# Mutations in a nanobody directed at a DUF1569 domain-containing protein

The target is a DUF1569 domain-containing protein from Bacteroidota.

Target sequence: MPTIFDKKVKEAIIARIRSLNPNSQPLWGKMTVAQMARHCALCEAYYQGKFDLKRSILGRVIGKLALKGLLKDEQPGLRKNSPTPAAFLVDGNVGSLEEEKEKWIALIMQYDNLPVDHFVHWFFGKMTREEIGQFVYRHTDHHLRQFSA

Starting nanobody, numbered sequentially along the chain: QVQLQESGGGLEQAGDSLRLSCAASGLTSSIYLDGWFRQAPGKEREFVAYISSSGSYTYYTNSVKGRFTISRDNAKNTVYLQMNSLKPEDTAVYYCARADYFSIIGRPSSYDYWGQGTQVTVSS

Modelled complex:
């Protein structure tokens, strides 16, 4: 499983982000490409400890098993149109695609100097550094594939 | 729209303690980050400490680790910096700052809102 903490993986992800253009169309879902870039940047900030969310009751019961199953699955991407907490929903005004890509790339680069030494996901619960790195890759890869990148 | 006001600065002796406060007004329910920066005469503004919006995550520059503690009281919309074991090198104008979640924690240009600053002077 690739991880965002691997330098080559990170560089490839950044190159894929840079390949997005304003005409990129989603293969599924309703986000514009700029909205997807903003959504992903929000998720990067979350995994880096910029904010936290209230734990899901369902996540307390099945979260660790769900994470284990997801990271064991070698199929690309995530489930399409999965439920998203309100903090990650992007509706209304976003910046230009280039502004959103710059924010996203800057946060991807910050994984080199991650400010937190632990993380508790709202659904999955406590995640190891390796689990964070693998899930961030899967989430980022999922949305890049959503836009044929 | 967000206004930040520092208080609590003053003149202290080396080894003393001081608590700074940063009162925020104009807040909405948006996700945000808070930090403390300082600027000594003739130097660039430097990062001191960071706290996440819930208070669950904190980060400190190396020179203050173990001596300074950042905290927040969200009911009062206030961020604190407890400064213990003060050194003459801690002499600076201290600024609180707030940014959205896209900020780079230690980079001043990433922060959108700044207080006016409060002077802390530590004599040897």
């Amino acid at each position: 499983m690739p991880t965002i903490f691997d330098k080559k993986v990170k560089e490839a992800i950044i190159a894929r982000i840079r390949s997005l253009n304003p005409n990129s169309q989603p293969l599924w879902g309703k986000m514009t490409v700029a909205q997807m870039a903003r959504h992903c940047a929000l998720c990067e900030a979350y995994y880096q400890g910029k904010f936290d969310l209230k734990r899901s009751i369902l996540g307390r019961v099945i979260g660790k098993l769900a994470l284990k199953g997801l990271l064991k699955d070698e199929q690309p991407g995530l489930r399409k149109n999965s439920p998203t907490p309100a903090a990650f929903l992007v509706d209304g005004n976003v910046g230009s695609l280039e502004e959103e890509k710059e924010k996203w790339i800057a946060l991807i680069m910050q994984y080199d100097n991650l400010p937190v030494d632990h993380f508790v996901h709202w659904f999955f619960g406590k995640m190891t550094r390796e689990e964070i790195g693998q899930f961030v890759y899967r989430h980022t890869d999922h949305h890049l594939r959503q836009f044929s990148a | 729209q967000v206004q930040l006001q520092e208080s609590g600065g003053g003149l202290e002796q080396a080894g003393d303690s001081l608590r700074l406060s940063c009162a925020a007004s104009g807040l909405t329910s948006s996700i945000y980050l808070d930090g403390w920066f300082r600027q000594a005469p003739g130097k660039e503004r430097e990062f001191v400490a960071y706290i996440s919006s819930s208070g669950s995550y904190t980060y400190y520059t190396n020179s203050v680790k173990g001596r300074f503690t950042i905290s927040r009281d969200n009911a009062k919309n206030t961020v604190y910096l407890q400064m213990n074991s003060l050194k003459p090198e801690d002499t600076a104008v201290y600024y609180c700052a707030r940014a959205d979640y896209f900020s780079i924690i230690g980079r001043p240009s990433s922060y959108d809102y700044w207080g006016q600053g409060t002077q802390v002077t530590v004599s040897s």

All structures and outcomes here come from computed predictions, not from measurements of binding.

Step 1. With arginine in place of Tyr50 and glutamate in place of Tyr59, both in the binder's CDR2, the design comes out behind in the prediction. Neither it nor the starting design docks reliably, so contacts cannot explain the result. The start remains the reference.

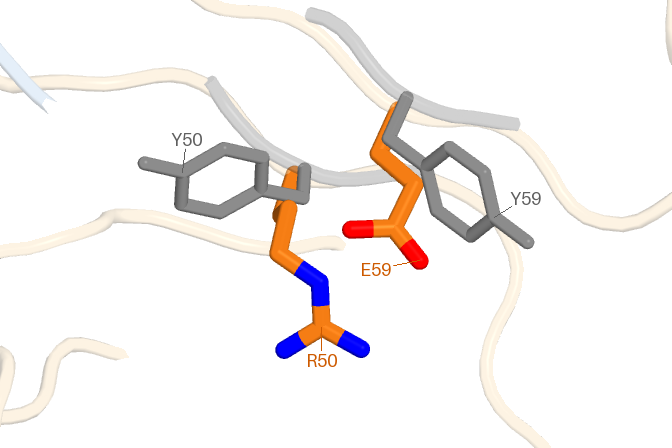
Arg50 and Glu59 with the old binder overlaid on the new pose, old side chains in gray and new in orange; target residues, blue in close-ups, are too distant to appear. Throughout, dashed lines are the polar contacts of just the one model drawn; some don't hold up in repeat predictions, and the text doesn't count them.

Step 2. Tyrosine in place of Ile31 in CDR1, together with threonine in place of Tyr50, is predicted to diminish binding. The placement stays uncertain, and neither mutation can be singled out. Both are dropped.

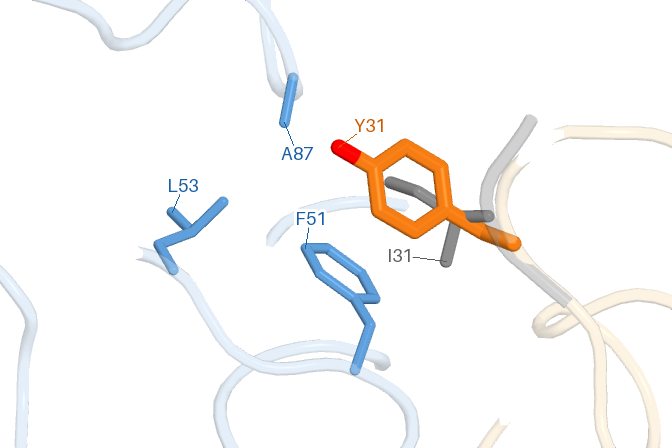
Tyrosine in place of Ile31, with target Phe51, Leu53 and Ala87.

Step 3. Asparagine in place of Leu33 in CDR1 makes the modelled interface deteriorate. A hydrocarbon side chain becomes a polar amide, but there is no dependable pose in which to read the effect. Leucine stays.

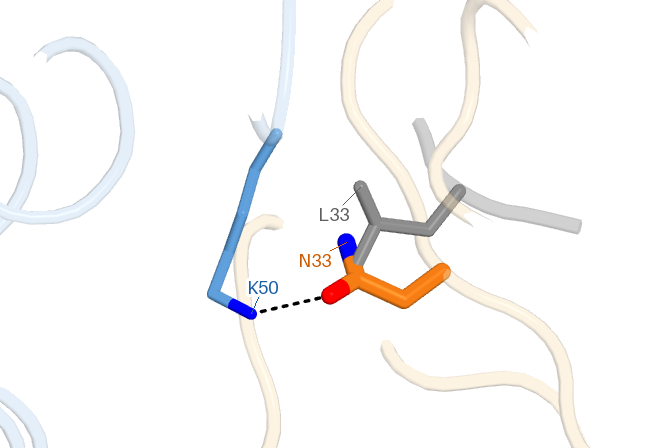
Asparagine in place of Leu33, with target Lys50.

Step 4. Glycine in place of Ser52 in CDR2 leaves the prediction about level. The variant does settle into a pose, although the glycine only grazes target Gly49 and Lys50. The reference is unchanged.

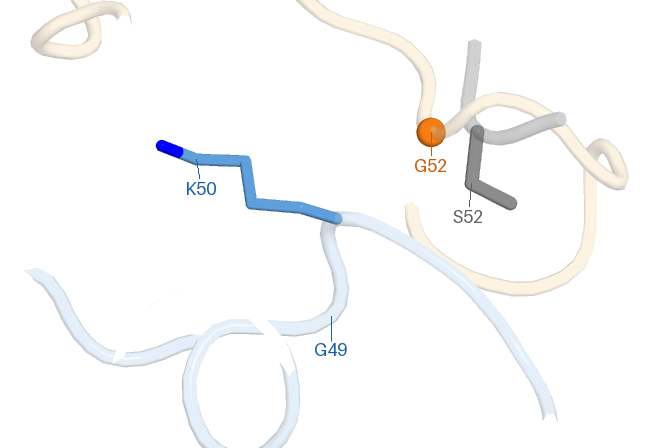
Glycine in place of Ser52, with target Gly49 and Lys50.

Step 5. Serine in place of Tyr57 in CDR2 comes out behind in the prediction. It keeps a hydroxyl and gives up the ring, but with both poses uncertain, no particular contact can be blamed. Tyrosine is retained.

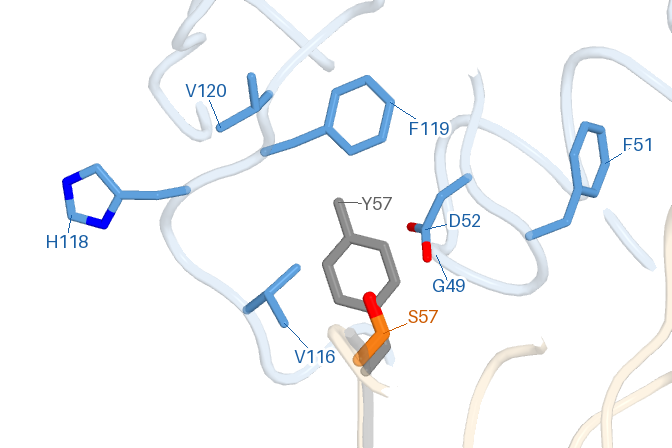
Serine in place of Tyr57, with target Gly49, Phe51, Asp52 and Val120.

Step 6. With phenylalanine in place of Tyr50, the modelled interface improves. The binder now docks confidently, with Phe50 lightly touching target Gly49 and Lys50. So faint a contact explains little, though losing the hydroxyl may let the ring sit against the target without burying a polar group. This design becomes the reference.

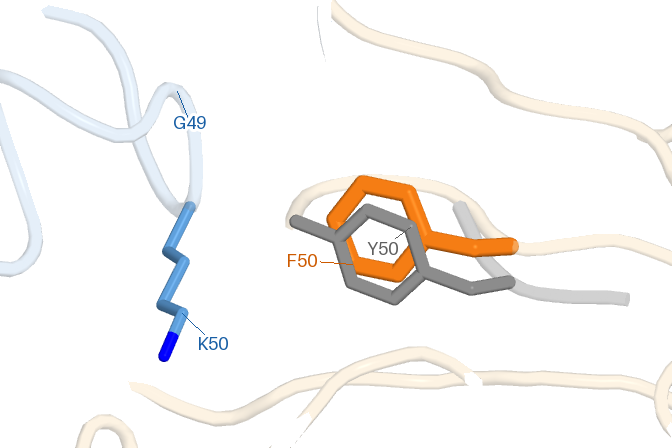
Phenylalanine in place of Tyr50, with target Gly49 and Lys50.

Step 7. Threonine in place of Ile105 in CDR3 is predicted to diminish binding sharply. The isoleucine rests against target Lys50 and Pro115, whereas the variant has no reliable pose. The proline ring and the hydrocarbon stem of the lysine probably favor the larger, nonpolar partner, which is kept.

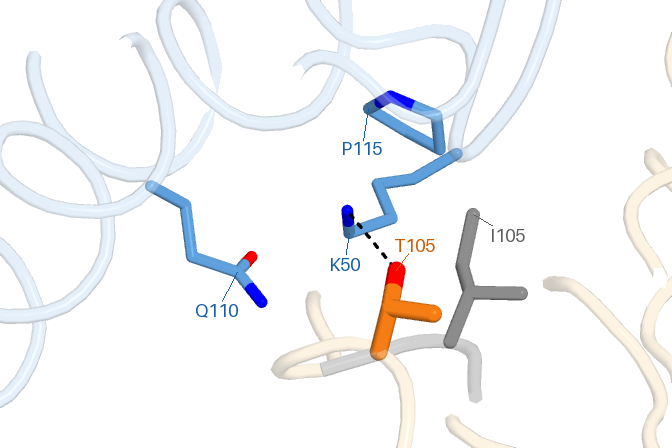
Threonine in place of Ile105, with target Lys50, Gln110 and Pro115.

Step 8. Leucine in place of Tyr57 comes out far behind in the prediction. The reference's tyrosine lies against target Gly49, Phe51 and Asp52, and with leucine the docking becomes uncertain. Hydrophobicity alone seems insufficient on this loop, which may need a flat ring. The mutation is discarded.

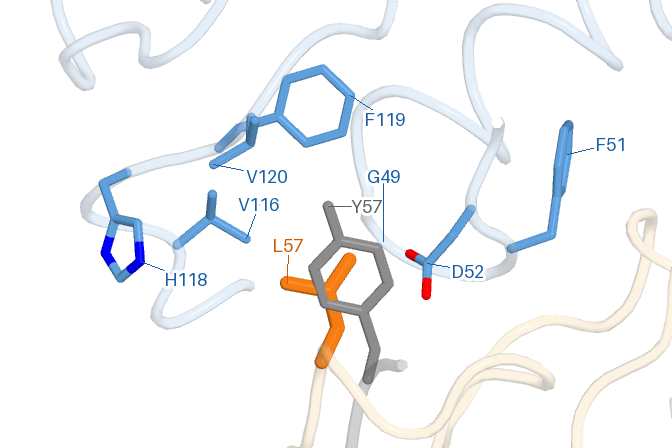
Leucine in place of Tyr57, with target Gly49, Phe51, Asp52 and Val120.

Step 9. With glycine in place of Tyr57 and histidine in place of Tyr101 in CDR3, the modelled interface deteriorates greatly. Tyr101 had covered a nonpolar helical patch of target Ala41, Leu42, Ala45 and Leu107, and the variant loses its defined pose. Smaller, more polar histidine may suit that patch poorly, but removing the ring at 57 could be enough by itself. Both tyrosines stay.

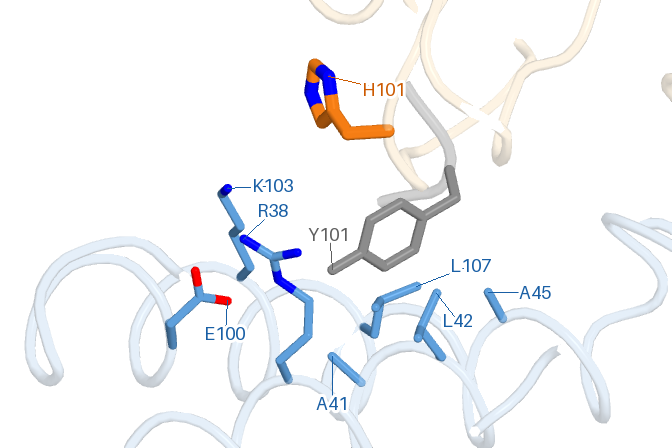
Histidine in place of Tyr101, overlaid on the earlier pose, with target Ala41, Leu42, Ala45 and Leu107.

Step 10. Glutamate in place of Ser53 in CDR2 and tyrosine in place of Ile104 in CDR3 leave predicted binding essentially unchanged. Ser53 brushes target Lys50 and Phe51, and the glutamate brushes only Lys50. Tyr104 leans on target Gln110 as the isoleucine did, and the backbone of binder Tyr101 gains a hydrogen bond to target Lys50. Both mutations may be tolerated, or their effects may cancel. Neither is adopted.

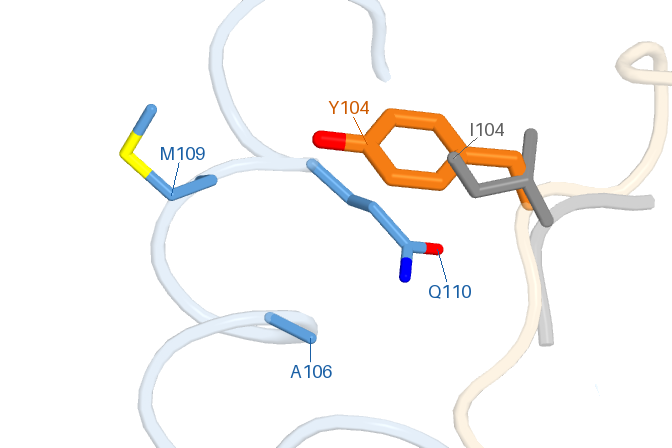
Tyrosine in place of Ile104, with target Ala106, Met109 and Gln110.

Step 11. Phenylalanine in place of Tyr57 is predicted to diminish binding. The ring still meets target Gly49 and Asp52, but no longer Phe51. Unlike leucine, it preserves the pose, suggesting that the ring supplies much of the fit and the hydroxyl refines it. The reference stands.

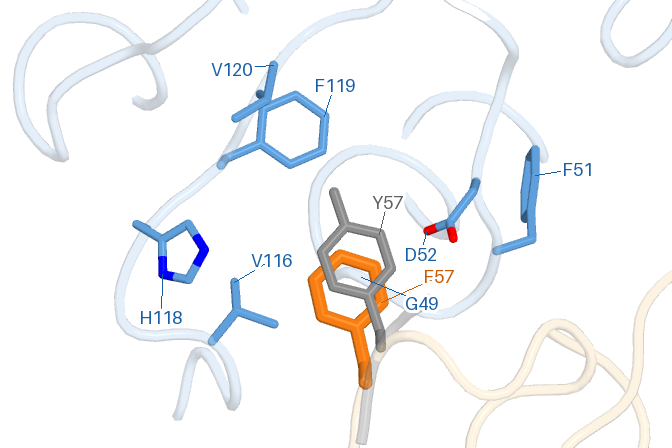
Phenylalanine in place of Tyr57, with target Gly49, Phe51, Asp52 and Val120.

Step 12. Arginine in place of Ser54 in CDR2 comes out far ahead in the prediction. The serine side chain hydrogen-bonds to target Asp52. Arginine bonds to that residue through its backbone instead and lies along target Asp52, Leu53 and Lys54, while binder Ser52 and Ser53 gain hydrogen bonds to the same aspartate. The long side chain appears to help seat CDR2 around the acidic group, without forming a salt bridge itself. This is the new reference.

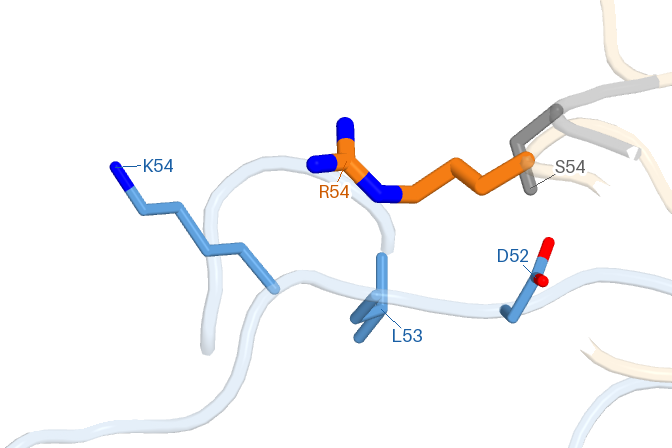
Arginine in place of Ser54, with target Asp52, Leu53 and Lys54.

Step 13. With leucine in place of Phe102 in CDR3, the modelled interface deteriorates markedly. Both residues touch target Lys103 and Leu107, but the backbone hydrogen bond to target Gln110 disappears. The broader aromatic ring probably fills this helical surface better, and it is retained.

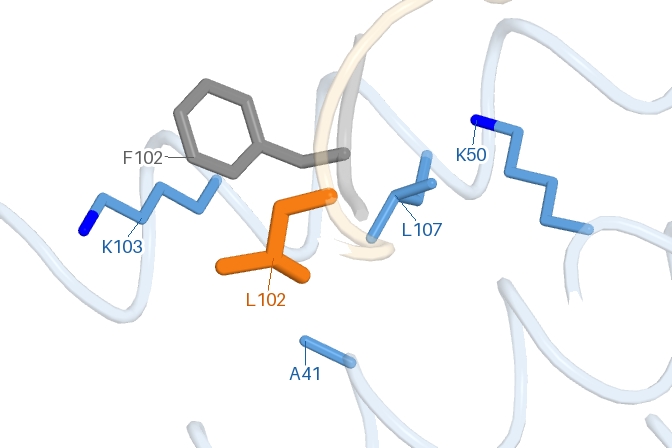
Leucine in place of Phe102, with target Ala41, Lys50, Lys103 and Leu107.

Step 14. Proline in place of Ile31 and glycine in place of Ser53 are together predicted to diminish binding greatly. Ile31 rests on target Phe51, whereas proline finds no lasting contact. Ser53 hydrogen-bonds to both the side chain and the backbone of target Asp52, which glycine merely skims. Binder Tyr101 now reaches target Phe51, but binder Phe102 loses its bond to target Gln110. Either mutation could be responsible, and both are dropped.

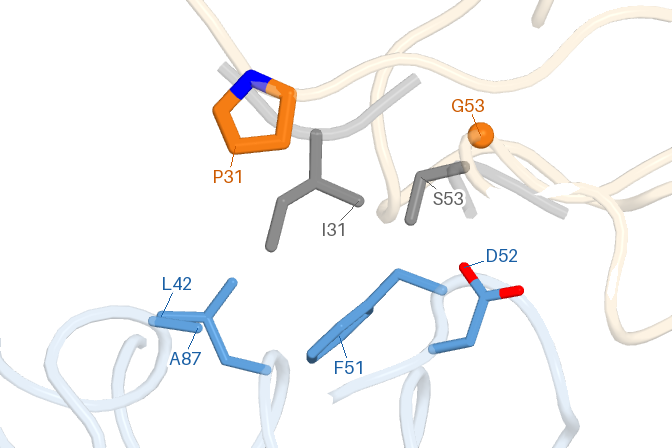
Glycine in place of Ser53 and proline in place of Ile31, with target Leu42, Phe51, Asp52 and Ala87.

Step 15. Arginine in place of Ser56 in CDR2 and arginine in place of Ser103 in CDR3 are predicted to boost binding. Position 56 gives up its side-chain hydrogen bond to target Asp52, keeps its backbone bond and packing there, and extends to target Val120. Binder position 103 keeps its backbone bond to target Lys50. The added reach is a plausible cause, but the two mutations are not tested separately. Both enter the reference.

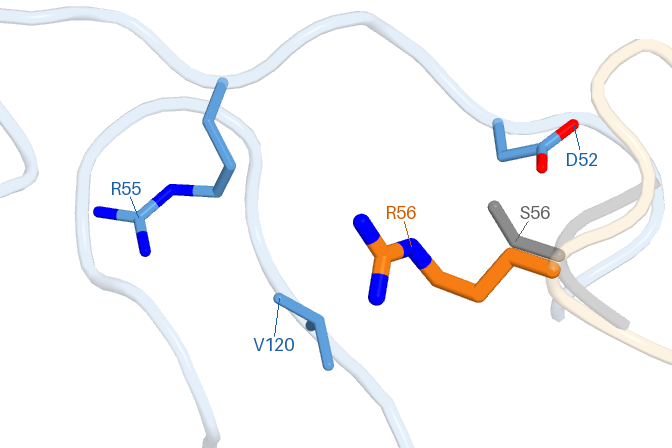
Arginine in place of Ser56, with target Asp52, Arg55 and Val120.

Step 16. With glutamate in place of Leu33 and serine in place of Ile104, the design falls far behind in the prediction. Leu33 had been nestled against target Lys50 and Ile104 against target Gln110, and the variant no longer docks with confidence. Lost nonpolar packing is a likely reason, and offering an acid near the lysine does not rescue the pair. Neither is kept.

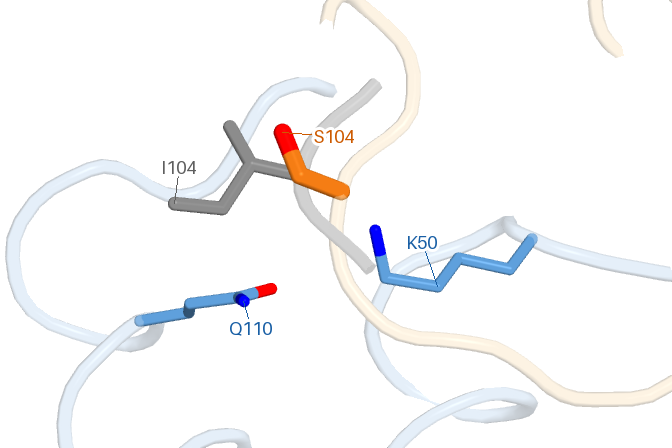
Serine in place of Ile104, with target Lys50 and Gln110.

Step 17. Leucine in place of Phe102, now on the reference from step 15, comes out far behind in the prediction. This time the backbone bond to target Gln110 survives, along with the contacts to target Lys103 and Leu107. Binder Tyr101 gains contact with target Ala45, but binder Tyr59 leaves target Pro115 and binder Ile105 leaves target Lys50. Since leucine fares badly with or without the hydrogen bond, the ring's size and shape are the likelier requirement. Phenylalanine stays.

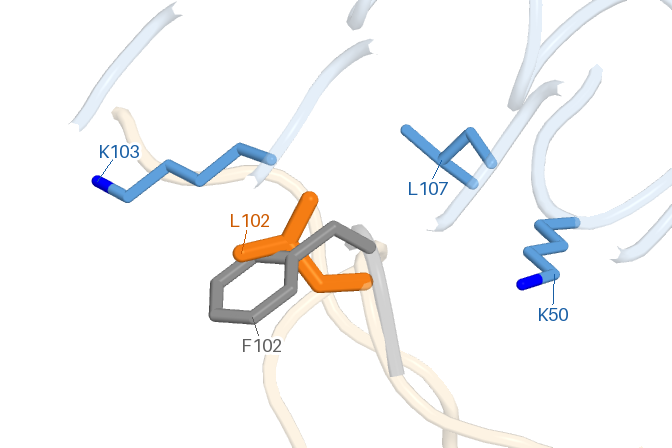
Leucine in place of Phe102, with target Lys50, Lys103 and Leu107.

The best design is the reference from step 15, which has a confident modelled interface and comes out far ahead of the start. It carries phenylalanine in place of Tyr50 and arginine in place of Ser54, Ser56 and Ser103.

Final nanobody: QVQLQESGGGLEQAGDSLRLSCAASGLTSSIYLDGWFRQAPGKEREFVAFISSRGRYTYYTNSVKGRFTISRDNAKNTVYLQMNSLKPEDTAVYYCARADYFRIIGRPSSYDYWGQGTQVTVSS

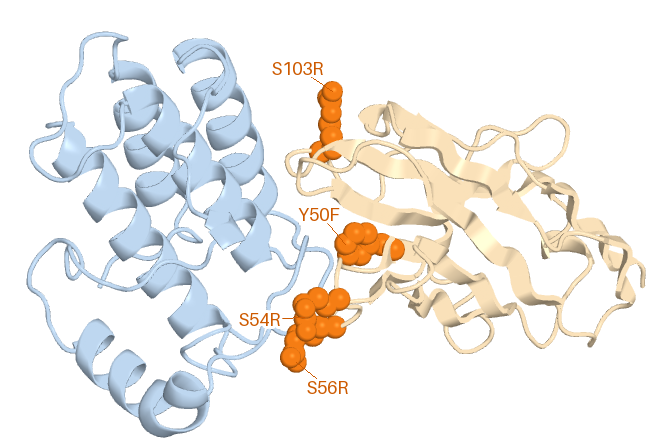
The final complex, with the target pale blue, the binder pale orange and the side chains that differ from the start as orange spheres.

The predictions favor a binder whose CDR2 surrounds target Asp52 with hydrogen bonds, from the hydroxyls of Ser52 and Ser53 and the backbone of residues 53 to 56. Arginine at binder position 54 adds packing along that loop, while the arginines at 56 and 103 are supported only as a pair. Position 57 prefers tyrosine, which in the final model spans target Gly49, Asp52, Val116, His118 and Phe119 and hydrogen-bonds to the backbone of Val120.

Elsewhere the predictions favor nonpolar and aromatic surfaces. Binder Leu33, Phe50 and Ile105 gather around target Lys50, binder Ile31 covers target Phe51, and binder Tyr59 and Ile105 meet target Pro115. On the target's helices, CDR3 sets Tyr101 against Ala41, Leu42 and Leu107, Phe102 against Lys103 and Leu107, and a bulky residue at 104 against Gln110. The clearest changes to avoid are replacing the rings at binder positions 57 and 102, restoring the hydroxyl at 50, and putting a small polar residue at 105. Polar residues at 33 are also disfavored, on weaker evidence.